Side-chain swaps in a minibinder against a GyrI-like protein

The target was a GyrI-like small molecule binding domain-containing protein from Bacillales.

Target sequence: MEIVIETILNIEGNRGLRRGTFHVLDREFKKNPTFTAAVTAYEWIQSQIRESGFRQTVIEKVTWNENNDITEDVKQIRPIIKDDLPF

Starting binder sequence: SLERRIDRLIREMFRLFDRMAELAPDVVYSPPGGPDSFSIPLNPDEDADFYARIRRMRREMRGDEEFGRLARRLARVFDRHVRARRRLAAQ

Modelled complex:
């Protein structure tokens, strides 16, 4: 199935709205739609950060299908704690 | 309100991008090789780049009248978006 993800990222003061369409596995989405959408959005946000040249980026808002706010869920997908954590 | 007007203009621009992408996905989607996606600047710093993107798409699609009409409409809707953003910032 497909979902639409919208992001508002602040990349060193430059704010932009991006909308993208993503295929997700039906089975994974039915199990946990919020988590599946948040992982998809996280991966896309990482690619946007990479495109910017790894500039400091603040995630201001993330939604799927317009009305499902997953901003905090996305921020939690891969908490980067310095070094050494096995998780 | 200005916030609702800005949202409506953004949705119109996304609809125009969808119609233009139906005609020429390789010209419209960015970045190349990424997801089928569009971006709209929310700060004035990137407004000139957005107009330049429209001009580039029009050059690449020179001769396609439907695409040309859609691209001109996109530029007009973006003009209204920029003006609405400026009015909101002045409040």
């Amino acid at each position: 199935m497909e979902i639409v993800i919208e992001t508002i990222l602040n990349i060193e003061g430059n704010r932009g709205l991006r909308r993208g369409t993503f295929h997700v596995l039906d089975r994974e989405f039915k199990k946990n739609p919020t988590f599946t959408a948040a992982v998809t959005a996280y991966e896309w946000i990482q690619s946007q950060i990479r495109e910017s040249g790894f500039r400091q980026t603040v995630i201001e808002k993330v939604t799927w299908n317009e009305n499902n706010d997953i901003t905090e869920d996305v921020k939690q997908i891969r908490p980067i704690i310095k070094d050494d954590l096995p998780f | 309100s200005l916030e609702r007007r800005i949202d409506r203009l953004i949705r119109e621009m996304f609809r125009l991008f969808d119609r233009m992408a139906e005609l020429a996905p390789d010209v419209v989607y960015s970045p190349p090789g990424g997801p089928d996606s569009f971006s709209i600047p929310l700060n004035p710093d990137e407004d000139a780049d957005f107009y330049a993107r429209i001009r580039r798409m029009r050059r690449e699609m020179r001769g396609d009248e439907e695409f040309g009409r859609l691209a001109r409409r996109l530029a007009r809707v973006f003009d209204r978006h920029v003006r609405a953003r400026r009015r909101l910032a002045a409040q």

All structures and binding outcomes here were computed, and none rested on an experimental measurement of affinity.

The first mutant swapped binder Phe38 to Trp and was predicted to bind about as well as the starting design, which remained the parent, the best design so far. Phe38, in the binder's strand, made a backbone hydrogen bond with target Arg19 and also lay against that residue. Trp kept the bond without the packing, suggesting that the backbone mattered more here than the ring contact.

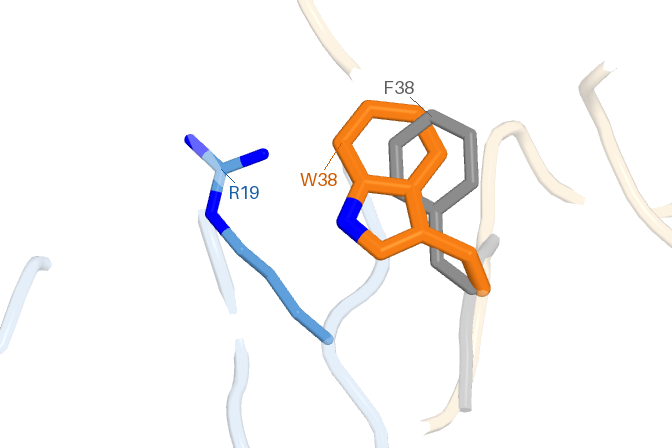
Binder Phe38 to Trp beside target Arg19, with the old side chain in gray, the new one in orange and the target in blue. Here and below, any dashes link polar atoms that lie close in one sampled model; some don't hold up in repeat predictions, and the text doesn't count them.

Swapping Glu46 to Gly, in the binder's second helix, greatly increased predicted affinity, and this mutant became the parent. Both residues only grazed target Asn14, so the contacts did not explain the gain. Removing a charge or freeing the backbone may have helped the neighboring loop settle.

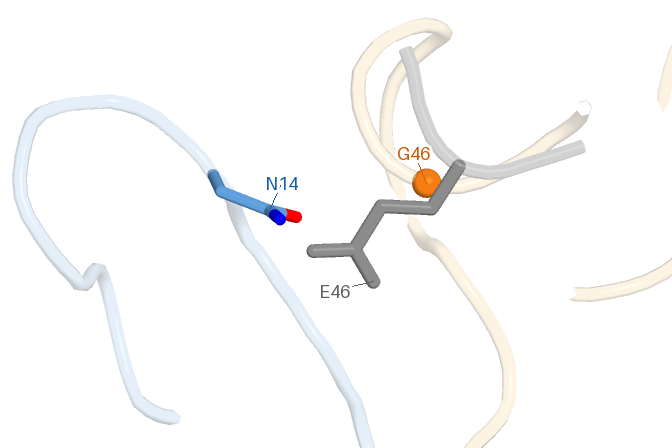
Binder Glu46 to Gly near target Asn14.

A double mutant, binder Arg11 to Glu and Ile40 to Trp, underperformed the parent in silico by a wide margin. In the first helix, position 11 traded a salt bridge with target Glu6 for one with target Arg19, while binder Asp18 lost its own bridge to Arg19. In the strand, Trp40 kept the backbone hydrogen bond with target Leu17 and added packing against it. Either the rearranged charges or the bulky ring could have been responsible.

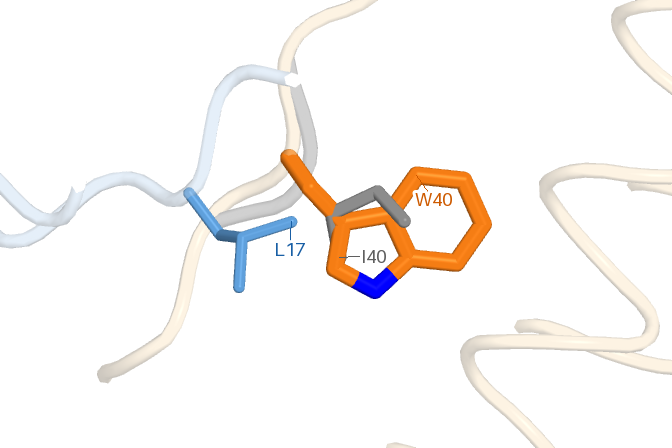
Binder Ile40 to Trp beside target Leu17.

Pro41 to Ile, in the binder's strand, was predicted to impair binding severely. Proline had made only glancing contact with target Arg15 and Gly16, yet the mutant could not be placed reliably on the target. Since proline restricts the backbone, its value may have lain in shaping the strand for its neighbors.

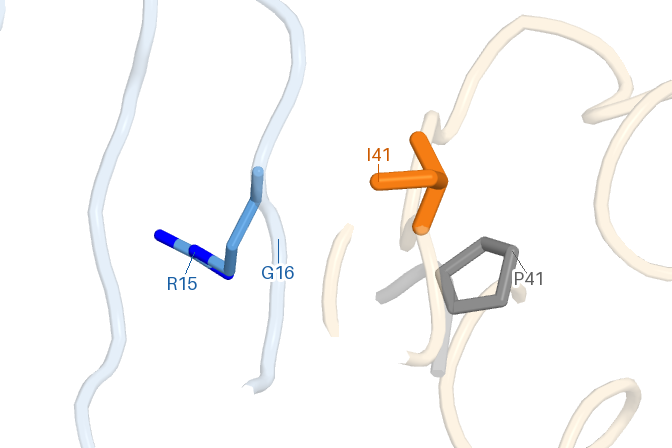
Binder Pro41 to Ile near target Arg15 and Gly16.

With binder Asp36 swapped to His, predicted affinity was essentially unchanged, and the parent was retained. The loop aspartate had brushed target Arg19, Gly20 and Thr21, whereas histidine formed a backbone hydrogen bond with Thr21. Such a bond needs no particular side chain, and it brought no evident advantage.

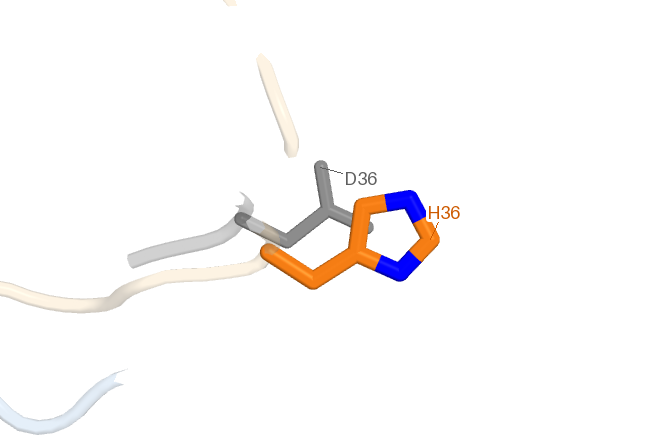
Binder Asp36 to His, with no target residue close enough to be drawn.

The binder's Ile40 to Met mutant performed on a par with the parent in silico and was not carried forward. Methionine preserved the backbone hydrogen bond with target Leu17 and also nestled against that residue. A flexible hydrophobic side chain thus seemed acceptable here, although the extra contact earned nothing.

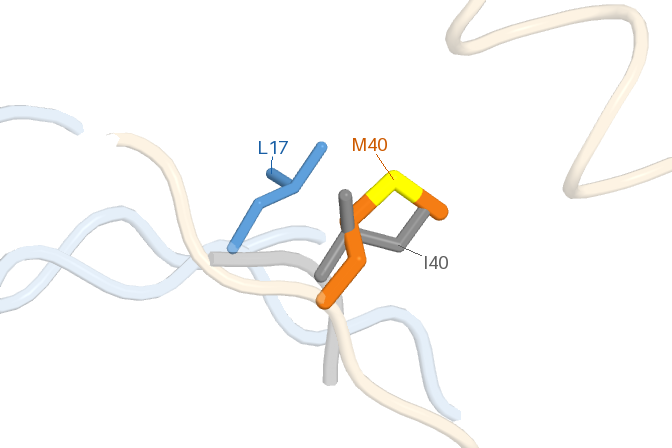
Binder Ile40 to Met beside target Leu17.

Predicted affinity decreased sharply when binder Leu42 was swapped to Asp. From the loop after the strand, leucine had rested against target Ile8, Arg15, Gly16 and Leu17 and made a backbone hydrogen bond with Arg15. The mutant had no dependable bound arrangement. A carboxylate is costly to strip of water, and this largely nonpolar patch probably offered little in return.

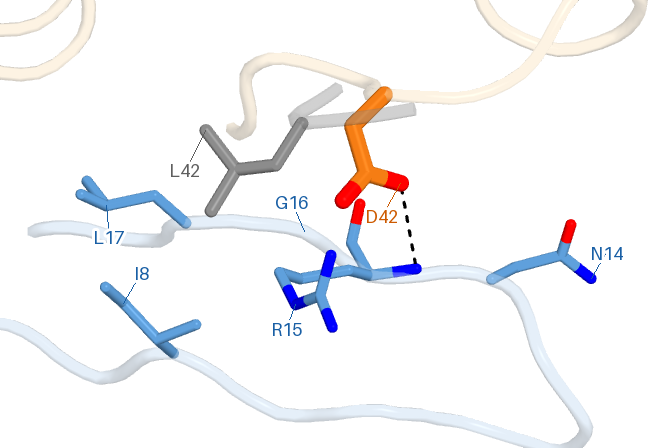
Binder Leu42 to Asp among target Ile8, Asn14, Arg15, Gly16 and Leu17.

The binder with Ile40 swapped to Arg was predicted to bind far worse. Isoleucine had paired its backbone with target Leu17, but with arginine the binder's placement became uncertain. Given that methionine was tolerated, burying a charge near Leu17 was a likelier problem than length alone.

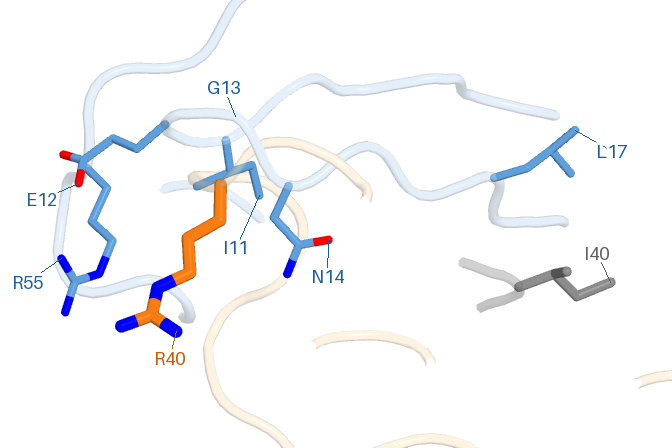
Binder Ile40 to Arg, laid onto the parent's pose, with target Ile11, Glu12, Gly13, Asn14, Leu17 and Arg55.

Binder Leu42 to Tyr underperformed heavily in silico. Tyrosine retained the backbone hydrogen bond with target Arg15 and still leaned on Arg15 and Leu17, but no longer on Ile8 or Gly16. Binder Asp45 also lost its packing against target Asn14. The long, hydroxyl-tipped ring apparently could not sit as leucine had.

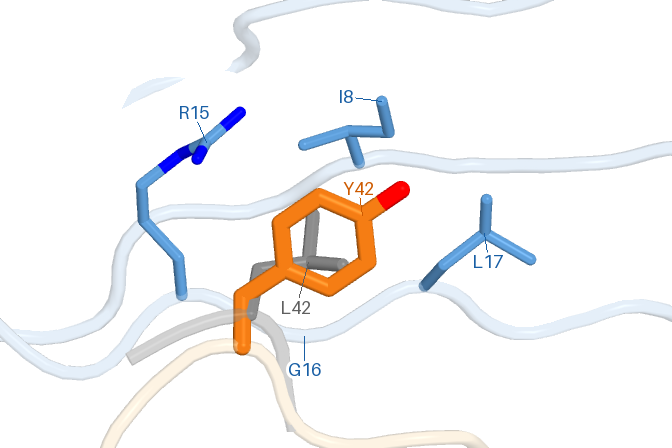
Binder Leu42 to Tyr with target Ile8, Arg15, Gly16 and Leu17.

Swapping binder Leu42 to Gly caused a large decrease in predicted affinity. The backbone hydrogen bond with target Arg15 survived, but all packing at this position vanished, as did that of binder Asp45 against target Asn14. Backbone pairing alone seemed insufficient without a side chain to cover the patch.

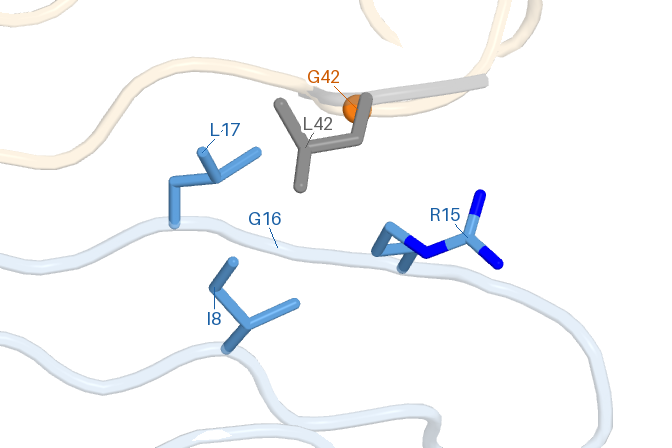
Binder Leu42 to Gly with target Ile8, Arg15, Gly16 and Leu17.

Binder Leu42 to Glu was predicted to impair binding greatly. Where leucine had covered the surface between target Ile8 and Leu17, glutamate gave no trustworthy model of the complex. As with aspartate, an acid appeared unsuited to this spot, despite its longer reach and the nearby target Arg15.

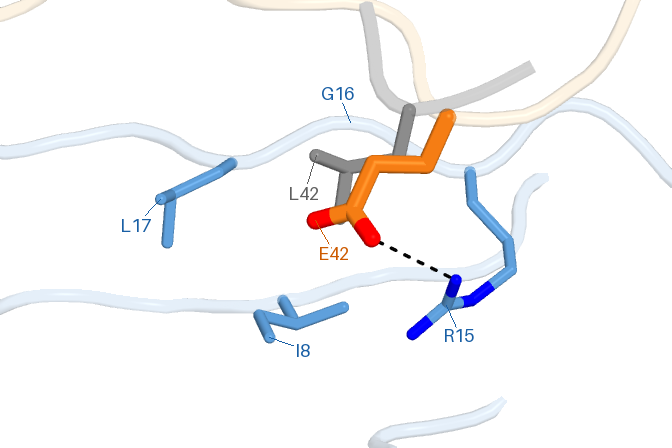
Binder Leu42 to Glu with target Ile8, Arg15, Gly16 and Leu17.

The binder's Leu42 to Phe mutant was predicted to bind worse than the parent. Phenylalanine kept leucine's packing partners and its backbone hydrogen bond. Next door, however, binder Asn43 lost its hydrogen bonds to the backbone of target Gly13 and Arg15, along with its packing against Arg15, and bonded to target Asn14 instead. The ring seemed to fit only at its neighbor's expense.

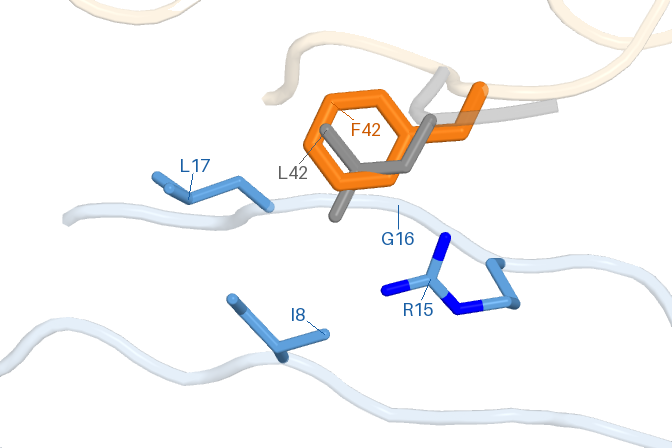
Binder Leu42 to Phe with target Ile8, Arg15, Gly16 and Leu17.

A mutant combining binder Pro31 to Asp with Asp45 to Ala outperformed the parent in silico, and both swaps were carried forward. Pro31, in a loop, had made no lasting target contact, and Asp31 sat near the like charge of target Glu51, ordinarily a liability. In the second helix, Ala45 lay against target Asn14 as aspartate had. These contacts offered no clear explanation, and neither swap could be credited alone.

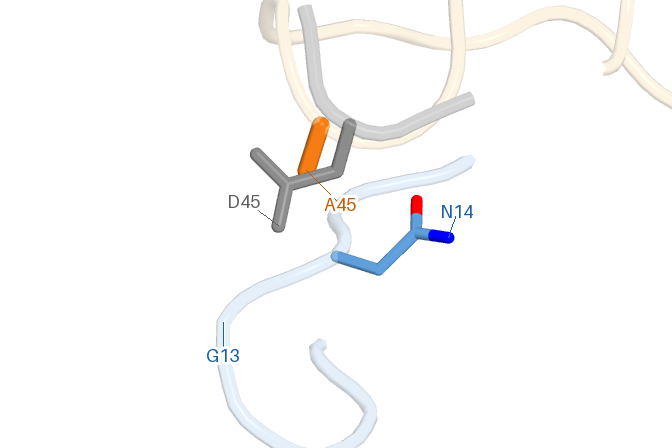
Binder Asp45 to Ala near target Gly13 and Asn14.

Predicted affinity decreased steeply with binder Asn43 to Trp. The loop asparagine had hydrogen-bonded to the backbone of target Gly13 and Arg15. Tryptophan still lay against Arg15 and bonded to it through its own backbone, but lost the link to Gly13. Elsewhere, target Arg18 gained a salt bridge from binder Asp31 and a hydrogen bond from binder Ser37, which apparently could not make up for the small amide.

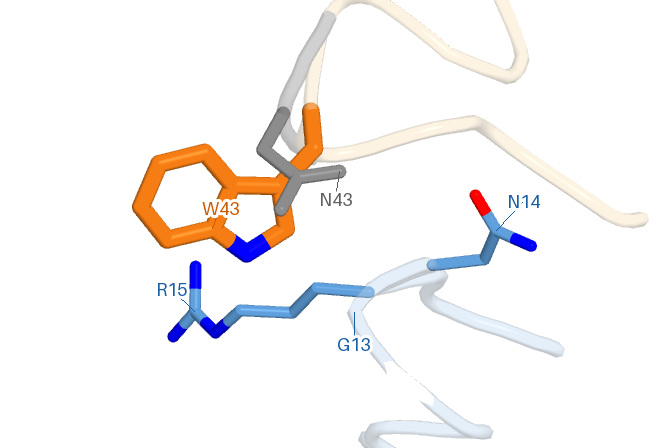
Binder Asn43 to Trp beside target Gly13, Asn14 and Arg15.

Together, binder Ser37 to Glu and Asn43 to Ile were predicted to impair binding severely. In the strand, Ser37 had touched target Arg18 and Trp44; glutamate stayed against Trp44 and formed a salt bridge with Arg18. Ile43 contacted target Asn14 and Arg15 without asparagine's hydrogen bonds, and binder Ala45 came away from Asn14. The Trp43 result made the missing amide a plausible cause, though these swaps were not tested separately.

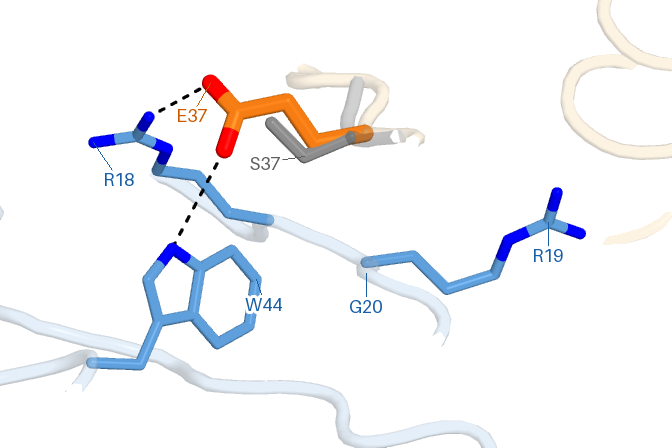
Binder Ser37 to Glu with target Arg18, Arg19, Gly20 and Trp44.

Asp18 to Trp, in the binder's first helix, underperformed in silico. The salt bridge with target Arg19 disappeared, and tryptophan found no stable partner on the target. Binder Phe38 also stopped packing against Arg19, although binder Ser37 gained a hydrogen bond to target Arg18. The aspartate may have both balanced the charge of Arg19 and held it in position.

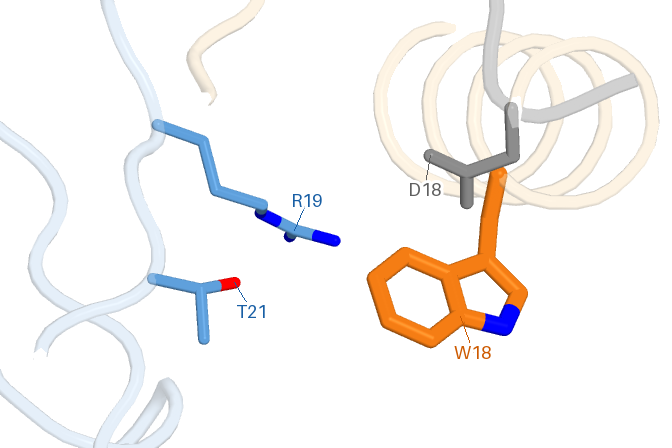
Binder Asp18 to Trp near target Arg19 and Thr21.

Swapping binder Pro35 to Lys left predicted affinity about level, so the parent stayed. The loop proline had rested on target Phe22 and Trp44, whereas lysine made no persistent contact. Binder Ser37 left Trp44 and gained a backbone hydrogen bond to target Arg18, while binder Phe38 lost its bond and packing with target Arg19. The contacts did not explain why these losses cost so little.

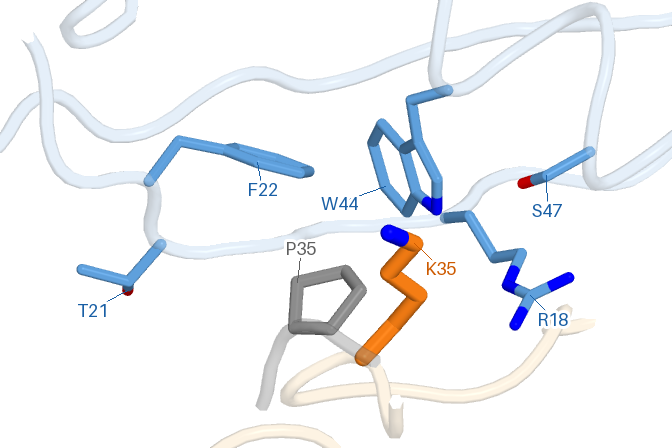
Binder Pro35 to Lys with target Arg18, Thr21, Phe22, Trp44 and Ser47.

Binder Ser30 to Asp was predicted to improve binding, and the mutant became the parent. The loop serine had not engaged the target consistently, but aspartate formed a salt bridge and a backbone hydrogen bond with target Arg18. Binder Asp31 also gained a hydrogen bond to target Trp44. Pairing an acid with the arginine probably helped anchor this loop.

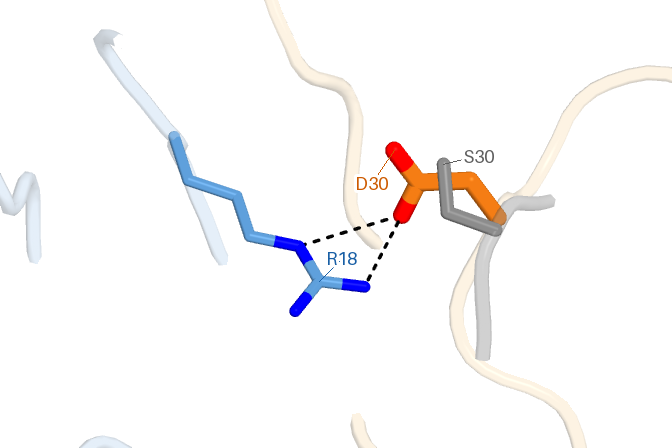
Binder Ser30 to Asp beside target Arg18.

With Leu42 swapped to Trp, the binder was predicted to bind much worse. Tryptophan kept the backbone hydrogen bond and packing with target Arg15 but gave up Ile8, Gly16 and Leu17. Binder Asn43 gained packing against target Asn14 while losing its bond to Gly13. Farther away, binder Asp30 lost its backbone bond to target Arg18, and binder Asp31 its bond to target Trp44. The oversized ring may have shifted the binder as a whole.

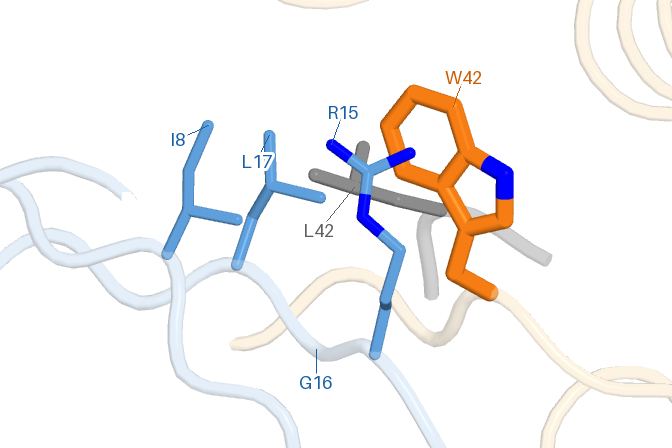
Binder Leu42 to Trp with target Ile8, Arg15, Gly16 and Leu17.

The best design overall carried Ser30 to Asp, Pro31 to Asp, Asp45 to Ala and Glu46 to Gly. It was predicted to bind far better than the starting design, and its interface was modelled with confidence.

Final binder sequence: SLERRIDRLIREMFRLFDRMAELAPDVVYDDPGGPDSFSIPLNPAGDADFYARIRRMRREMRGDEEFGRLARRLARVFDRHVRARRRLAAQ

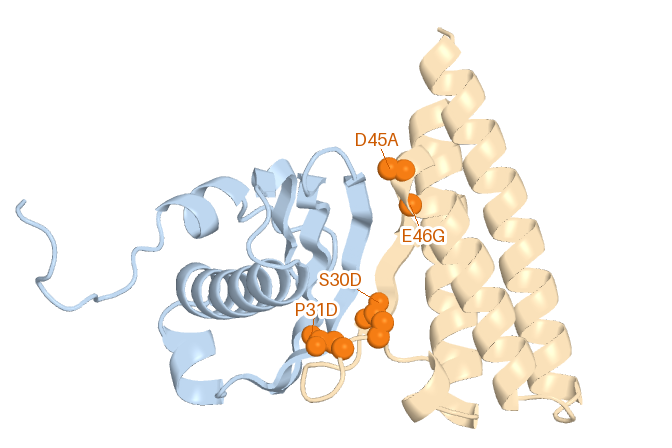
The whole final complex, with the target in pale blue, the binder in pale orange and the side chains that differ from the start as orange spheres.

The predictions favored a binder whose backbone, at positions 36, 38, 40 and 42, paired with the target strand at Thr21, Arg19, Leu17 and Arg15. The strictest preferences lay at binder positions 41 to 43: a rigid proline, a leucine sized for the patch around target Ile8 and Leu17, and an asparagine bonding to the target backbone. Binder position 40 accepted the hydrophobic Ile or Met, while positions 35, 36 and 38 tolerated the swaps tried.

Around this core, the favored models placed binder Ile10 and Phe14 against target Leu17 and matched opposite charges: binder Arg11 with target Glu6, binder Asp18 with target Arg19, and binder Asp30 with target Arg18. They also preferred Gly at binder position 46, and Asp31 with Ala45 as a pair, for reasons that remained unclear. The changes to avoid, by these predictions, were acids, glycine or aromatic rings at position 42, arginine at 40, isoleucine at 41, and large hydrophobic side chains in place of Asn43 or Asp18.